# Fitting a minibinder to coral profilin

How does a small protein grip a surface where oily and charged groups lie side by side? This site on profilin from stony corals (Scleractinia) mixes aromatic rings, polar loops and a helix bearing both aliphatic and acidic side chains. A binder has to cover the nonpolar parts while compensating polar groups for the water it displaces.

The target sequence: MESEENWSEFVKEHLFVGTILDGVIVLTKRGDSIYSCGNLQDLTQKYYAQFLVIFTTTSEEQDSAACQKGFILQTANDDQEIKYIIYSKNFCSVYAMSRHNRSGIIVCSLPYGVLIATYSFPCTSVKAIEIVENTCEQLRR

The starting minibinder: MLRVVSVSLISEFEEGDILRILFKARLEDGRTVIGEVQLRRDGDRWEVLELEAPKHFVRNFDERQLYRRIREYLRRRGIKLE

Folding the sequences together gives this model.
Amino acid sequence: MESEENWSEFVKEHLFVGTILDGVIVLTKRGDSIYSCGNLQDLTQKYYAQFLVIFTTTSEEQDSAACQKGFILQTANDDQEIKYIIYSKNFCSVYAMSRHNRSGIIVCSLPYGVLIATYSFPCTSVKAIEIVENTCEQLRR
Amino acid sequence: MLRVVSVSLISEFEEGDILRILFKARLEDGRTVIGEVQLRRDGDRWEVLELEAPKHFVRNFDERQLYRRIREYLRRRGIKLE
Repeated sequence: MESEENWSEFVKEHLFVGTILDGVIVLTKRGDSIYSCGNLQDLTQKYYAQFLVIFTTTSEEQDSAACQKGFILQTANDDQEIKYIIYSKNFCSVYAMSRHNRSGIIVCSLPYGVLIATYSFPCTSVKAIEIVENTCEQLRR
Repeated sequence: MLRVVSVSLISEFEEGDILRILFKARLEDGRTVIGEVQLRRDGDRWEVLELEAPKHFVRNFDERQLYRRIREYLRRRGIKLE
């Protein structure tokens, strides 16, 4: 999945941006945007590194510290930066929720980078997790 | 089938007549499952609209025990179910 046209069709068919999820961005391991849509389409590059660095932790202490840091970003739908608190982290996936618990972020590691998806009320965290994880399982093949 | 030994709160969110609780369920083998229950206020009681736990990482846990643990948690919170 290397071209923007291929990503657009894939994301539309599997991630339901605009109906279930709010936005998606895919980054390379070097932090370049491969594809973006929805409320992440114009995400400022200064926010990209946090989504890559989160997968470089090597100890429980580092994992705990990274989870306390969370993610900080301003999407197209926000008037200011929002902090997202990480409530789940494993080898290949990180889940976070905004302070008011109205919106969330799912970050999945891929062989060639990371996929970041956003969602908000009325979409539930469980629904978003299921959609994103099933899609990323296909991408990891 | 893995039994559910405990449930703990991750976050809660209330907007209008909807209450949404994100929780972590600990299984007997030490693994955890992220789940969510959504409720709608109906007078002095609450209707369970949905209780979900994604099975992507753990597929074989006792969902009836999960529901029972969630009901106990809600009761301790003073949340009366229909």

All structures and outcomes here are computed predictions, with no laboratory measurement behind them. Each design is compared with the parent sequence, the best one so far. The binder has 82 residues, so every higher residue number belongs to the target.

## E12D

What happens when E12D shortens an acid in the binder's first strand? Affinity is expected to fall. E12 has a backbone hydrogen bond to target N101, whereas D12 only grazes it. Binder R20 also loses its bonds to the P122 and C123 backbone, suggesting that the disturbance spreads. The parent sequence stays.

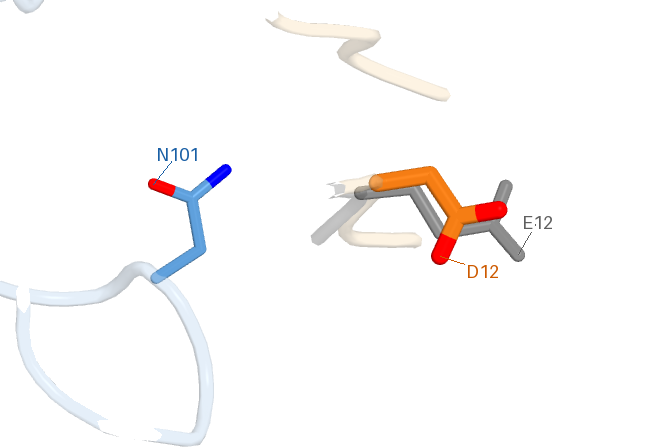
E12D beside target N101, with the old side chain gray, the new one orange and the target blue. Each close-up shows one of several predicted models, with close polar atoms joined by dashes; the text goes by what most predictions agree on, which may be fewer bonds.

## F13W and E52P

How do F13W in strand 1 and E52P in strand 4 fare together? They are expected to reduce affinity greatly and are dropped. F13 lies against target N101, R102 and F121, and E52 against V126, but the variant cannot be placed reliably. Proline may disrupt the strand, or tryptophan may crowd its neighbors; this design cannot tell us which.

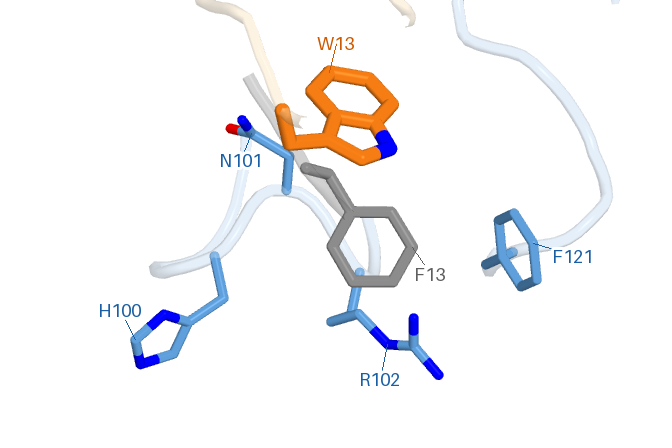
F13W with target H100, N101, R102 and F121.

## P54L

What does P54L do in a binder loop? It is expected to enhance affinity greatly. Proline touches V126, I129 and E130 on the target helix, and leucine touches I129 and E130. Elsewhere, binder S11 and R20 gain hydrogen bonds to N101, while R20 releases P122 and C123. Leucine may fit the helix better or let the loop settle differently. This design becomes the parent sequence.

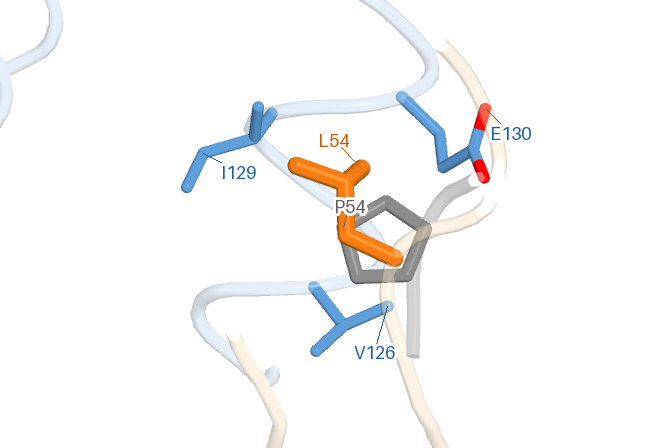
P54L with target V126, I129 and E130.

## E15D

Does shortening another strand 1 acid, with E15D, matter? Expected affinity hardly moves. Both side chains form a salt bridge with target R102, so either length apparently reaches. The parent sequence keeps E15.

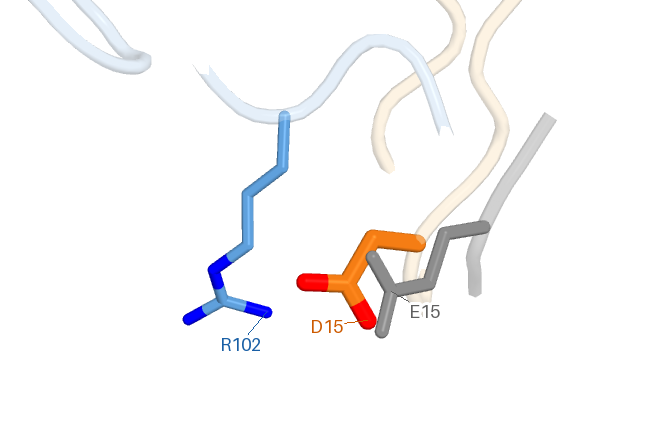
E15D beside target R102.

## E15I and L54Y

What if E15I removes that charge while L54Y puts a ring in the loop? A large reduction in affinity is expected. I15 rests against target F121 and gives up the R102 salt bridge. Y54 adds V126 and E133 to leucine's contacts, yet touching more need not mean fitting better. Either edit could be responsible, and neither is kept.

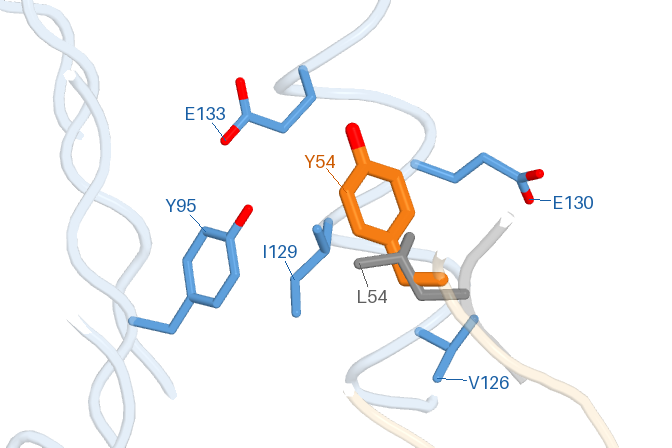
L54Y with target Y95, V126, I129, E130 and E133.

## E50S

How does strand 4 respond to E50S? Affinity is expected to stay about level. The smaller serine nearly loses glutamate's contact with target T124, and binder F13 shifts from H100 and N101 toward M97. The E50 contact may be dispensable, or the shifts may cancel. E50 remains.

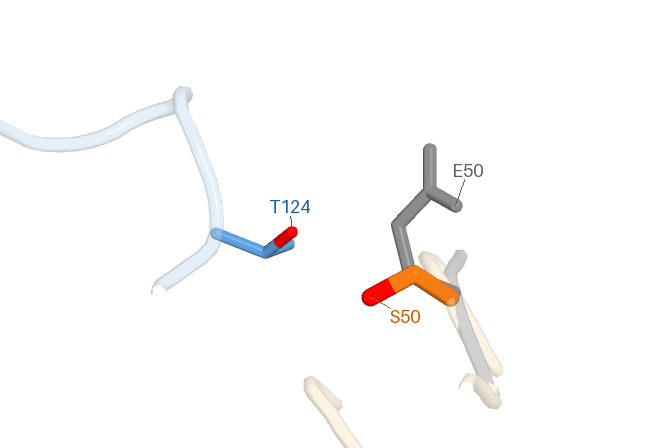
E50S beside target T124.

## K24R and H56V

What comes of pairing K24R in strand 2 with H56V in the loop? Together they are expected to enhance affinity. R24 preserves lysine's hydrogen bond to the target Y87 backbone. V56 sits against E130 and E133, giving up histidine's hydrogen bonds to E130 and N134 and its contact with E137. A compact valine may suit the glutamates' carbon stems, though neither edit is tested alone. Both enter the parent sequence.

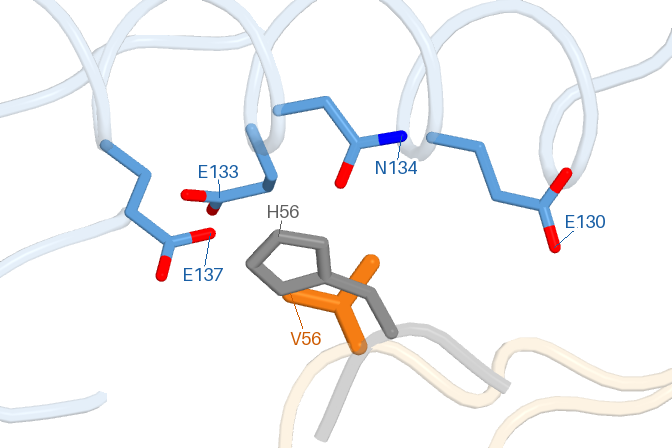
H56V with target E130, E133, N134 and E137.

## L54I

What does swapping leucine for its isomer, L54I, do in the loop? It is expected to reduce affinity sharply. In this parent sequence, L54 touches target V126, I129 and E130. Isoleucine loses E130, and binder R20 loses its bond to the N101 backbone. Branching closer to the main chain plausibly spoils the fit, so L54 stays.

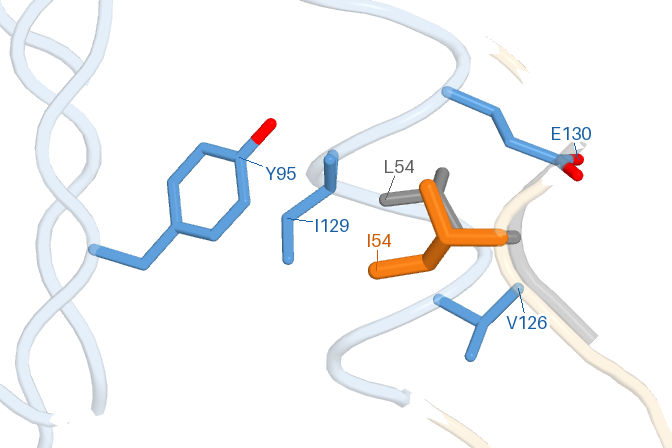
L54I with target Y95, V126, I129 and E130.

## F57L

What follows when F57L removes a ring from the loop? Little change in affinity is expected. Phenylalanine touches target E133, while leucine touches Y95 instead, perhaps an even trade. F57 is retained.

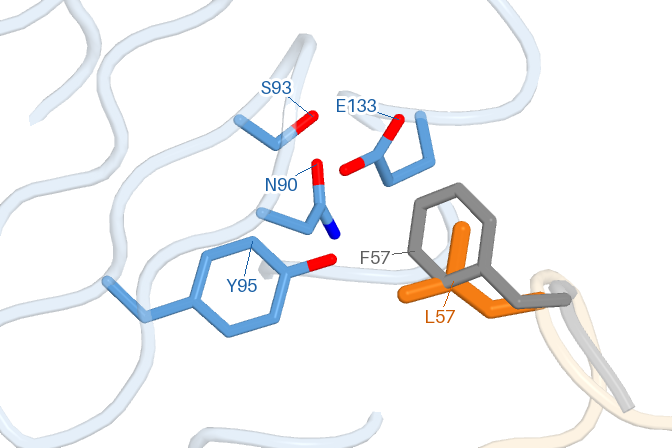
F57L with target N90, S93, Y95 and E133.

## L54P

With V56 now nearby, what does restoring proline through L54P do? Expected affinity drops steeply. Both residues touch target V126, I129 and E130, so those contacts do not explain the result. Binder R20 switches its bond from N101 to P122, hinting that the stiffer loop seats the binder differently. Leucine stays.

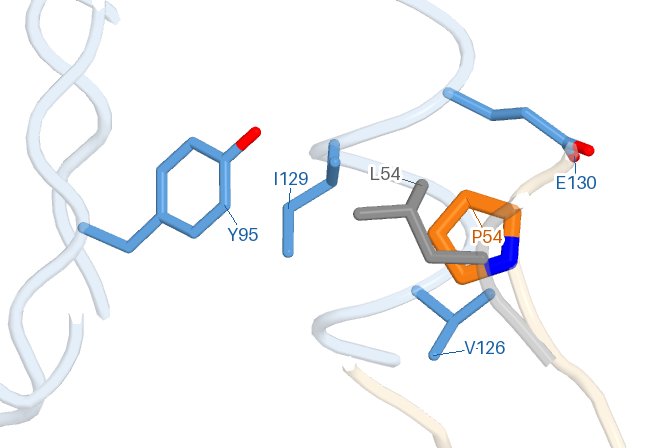
L54P with target Y95, V126, I129 and E130.

## E36L

What if E36L makes a strand 3 position nonpolar? The edit is expected to reduce affinity greatly and is discarded. E36 lies along target T124, S125 and V126 and hydrogen-bonds to the S125 and V126 backbone. With leucine, no dependable arrangement of the complex emerges. Glutamate probably caps the exposed amides at the start of the helix, which a hydrocarbon cannot do.

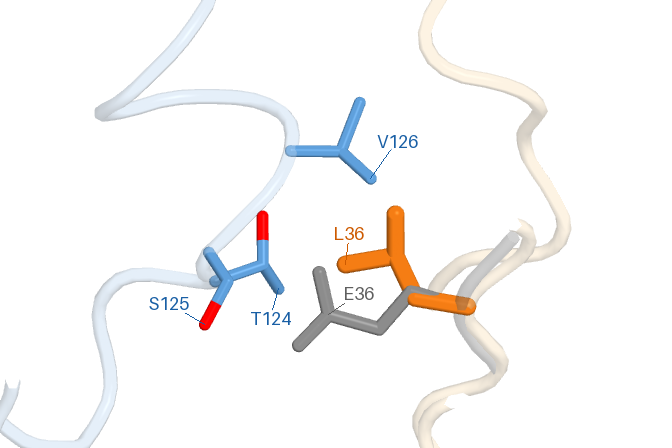
E36L laid onto the parent sequence's pose, with target T124, S125 and V126.

## A53F

Does adding bulk to strand 4 with A53F make a difference? Affinity is expected to be much the same. Alanine only skims target V126 and E130, and phenylalanine only skims V126, so the ring seems to find little to cover. A53 remains.

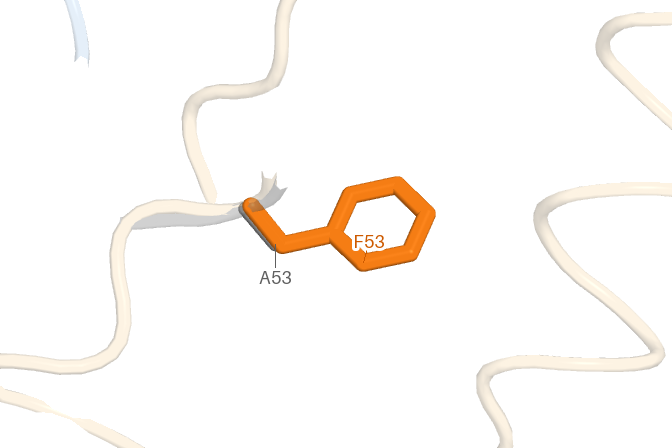
A53F, with no target residue close enough to draw.

## L54N

How does the loop take the polar edit L54N? A large loss of affinity is expected. Asparagine keeps contact with target V126 but loses I129 and E130. It branches like leucine, but its amide is probably a poor partner for the helix's nonpolar surface. The edit is set aside.

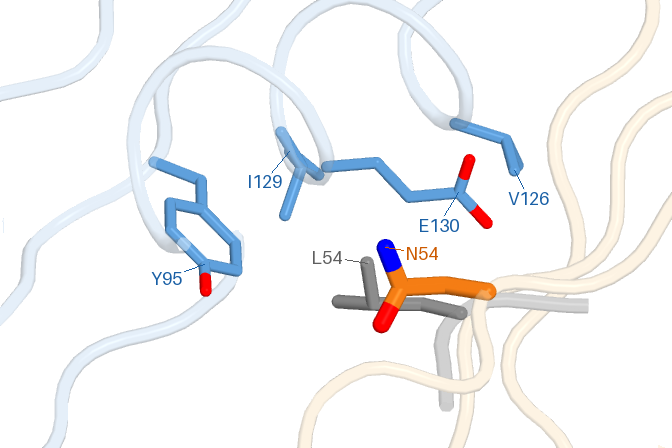
L54N with target Y95, V126, I129 and E130.

## L22I

What happens when L22I moves a branch point in strand 2? Expected affinity holds roughly steady. Isoleucine keeps target Y87 and loses S125, while binder E12 moves its backbone bond from N101 to R99. Shape seems less critical here than at position 54. The parent sequence keeps L22.

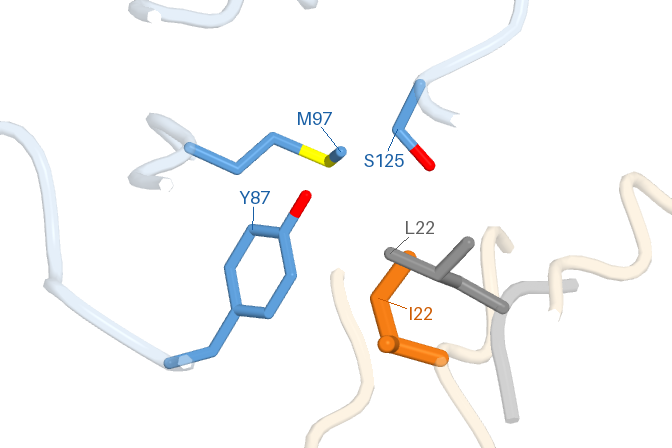
L22I with target Y87, M97 and S125.

## R20Q

What does a shorter, neutral side chain bring to strand 2 in R20Q? It is expected to enhance affinity. Arginine hydrogen-bonds to the backbone of target N101, R102 and C123, whereas glutamine nestles against F121 and P122. Binder Q38 gains a bond to the P122 backbone and contact with T124, and binder I34 meets Y87. The smaller residue may let its neighbors approach the target. Q20 joins the parent sequence.

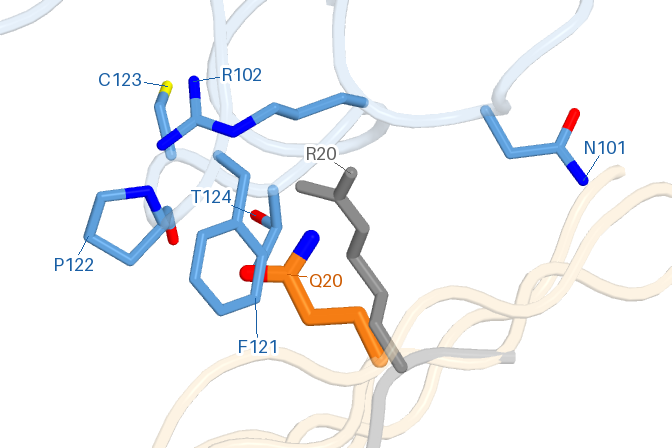
R20Q with target N101, R102, F121, P122, C123 and T124.

## R24Y

How does an aromatic ring fare in strand 2 with R24Y? No appreciable shift in affinity is expected. Tyrosine keeps the hydrogen bond to the target Y87 backbone and also leans on that residue, without evident benefit. R24 stays.

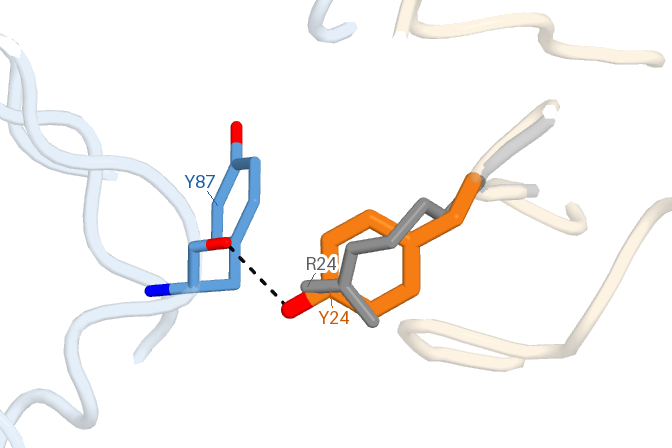
R24Y beside target Y87.

## Q38T

What is the effect of shortening a strand 3 side chain with Q38T? Expected affinity is about unchanged. Threonine loses the bond to the target P122 backbone and scarcely reaches T124. Binder Q20 now bonds to P122, which may compensate. Q38 is retained.

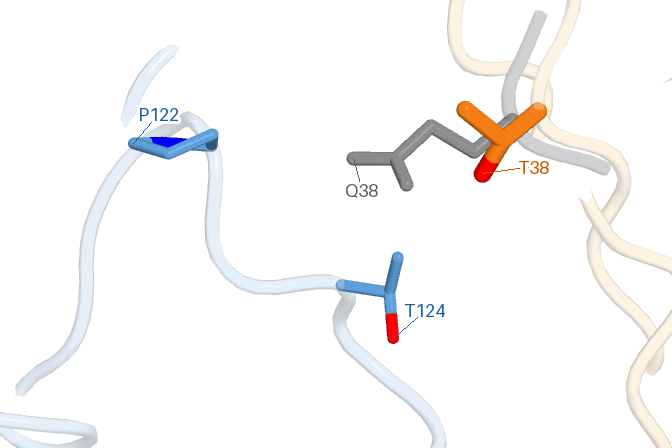
Q38T with target P122 and T124.

## F57M

What if F57M trades the loop's ring for a flexible chain? Affinity is expected to remain similar. Phenylalanine rests against target C92 and E133, while methionine merely brushes N90, S93, Y95 and E133. As with F57L, the ring seems inessential, though the parent sequence keeps it.

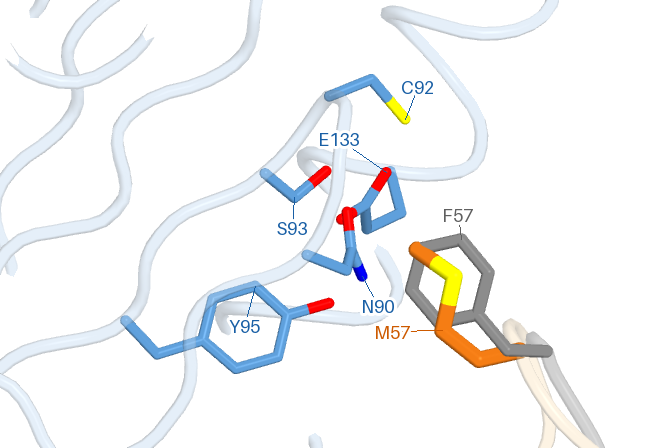
F57M with target N90, C92, S93, Y95 and E133.

## R24M

What does removing a strand 2 charge with R24M do? It is expected to leave affinity about where it is. Methionine replaces the hydrogen bond to the target Y87 backbone with packing against that residue, so the bond appears replaceable. The edit is not carried forward.

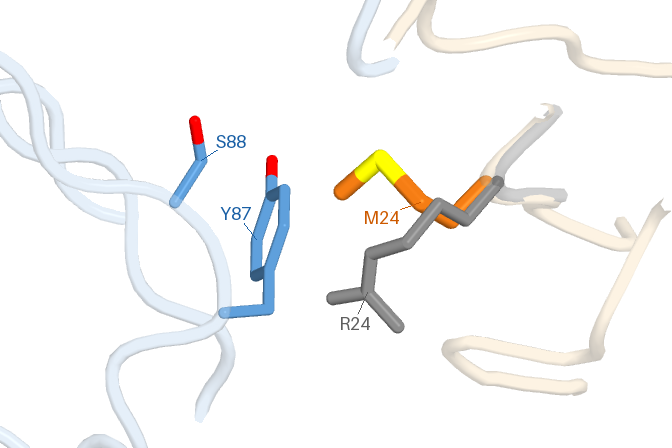
R24M with target Y87 and S88.

## R20Q, K24R, P54L and H56V together

The best design overall carries these four edits. It is expected to have far higher affinity than the starting minibinder, and its interface is predicted with confidence.

Its sequence: MLRVVSVSLISEFEEGDILQILFRARLEDGRTVIGEVQLRRDGDRWEVLELEALKVFVRNFDERQLYRRIREYLRRRGIKLE

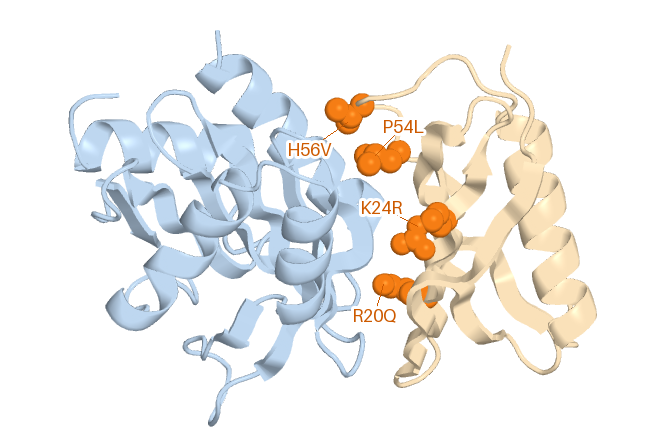
The final complex, with the target pale blue, the binder pale orange and side chains that differ from the start as orange spheres.

So what does this profilin want from a binder? The predictions most clearly favor leucine at position 54, against target Y95, V126, I129 and E130, and glutamate at 36, bonded to the backbone where the helix begins. They prefer glutamine to arginine at 20, beside F121 and P122, and favor V56 and R24 as a pair. Along the target's N101 and R102 loop, they prefer glutamate to aspartate at 12 and accept either acid at 15. Positions 22, 24, 38, 50, 53 and 57 tolerate the single edits tried, with no clear gain.

The predictions argue against proline, isoleucine or asparagine at 54 and against leucine at 36. They also disfavor F13W with E52P and E15I with L54Y, although only as pairs.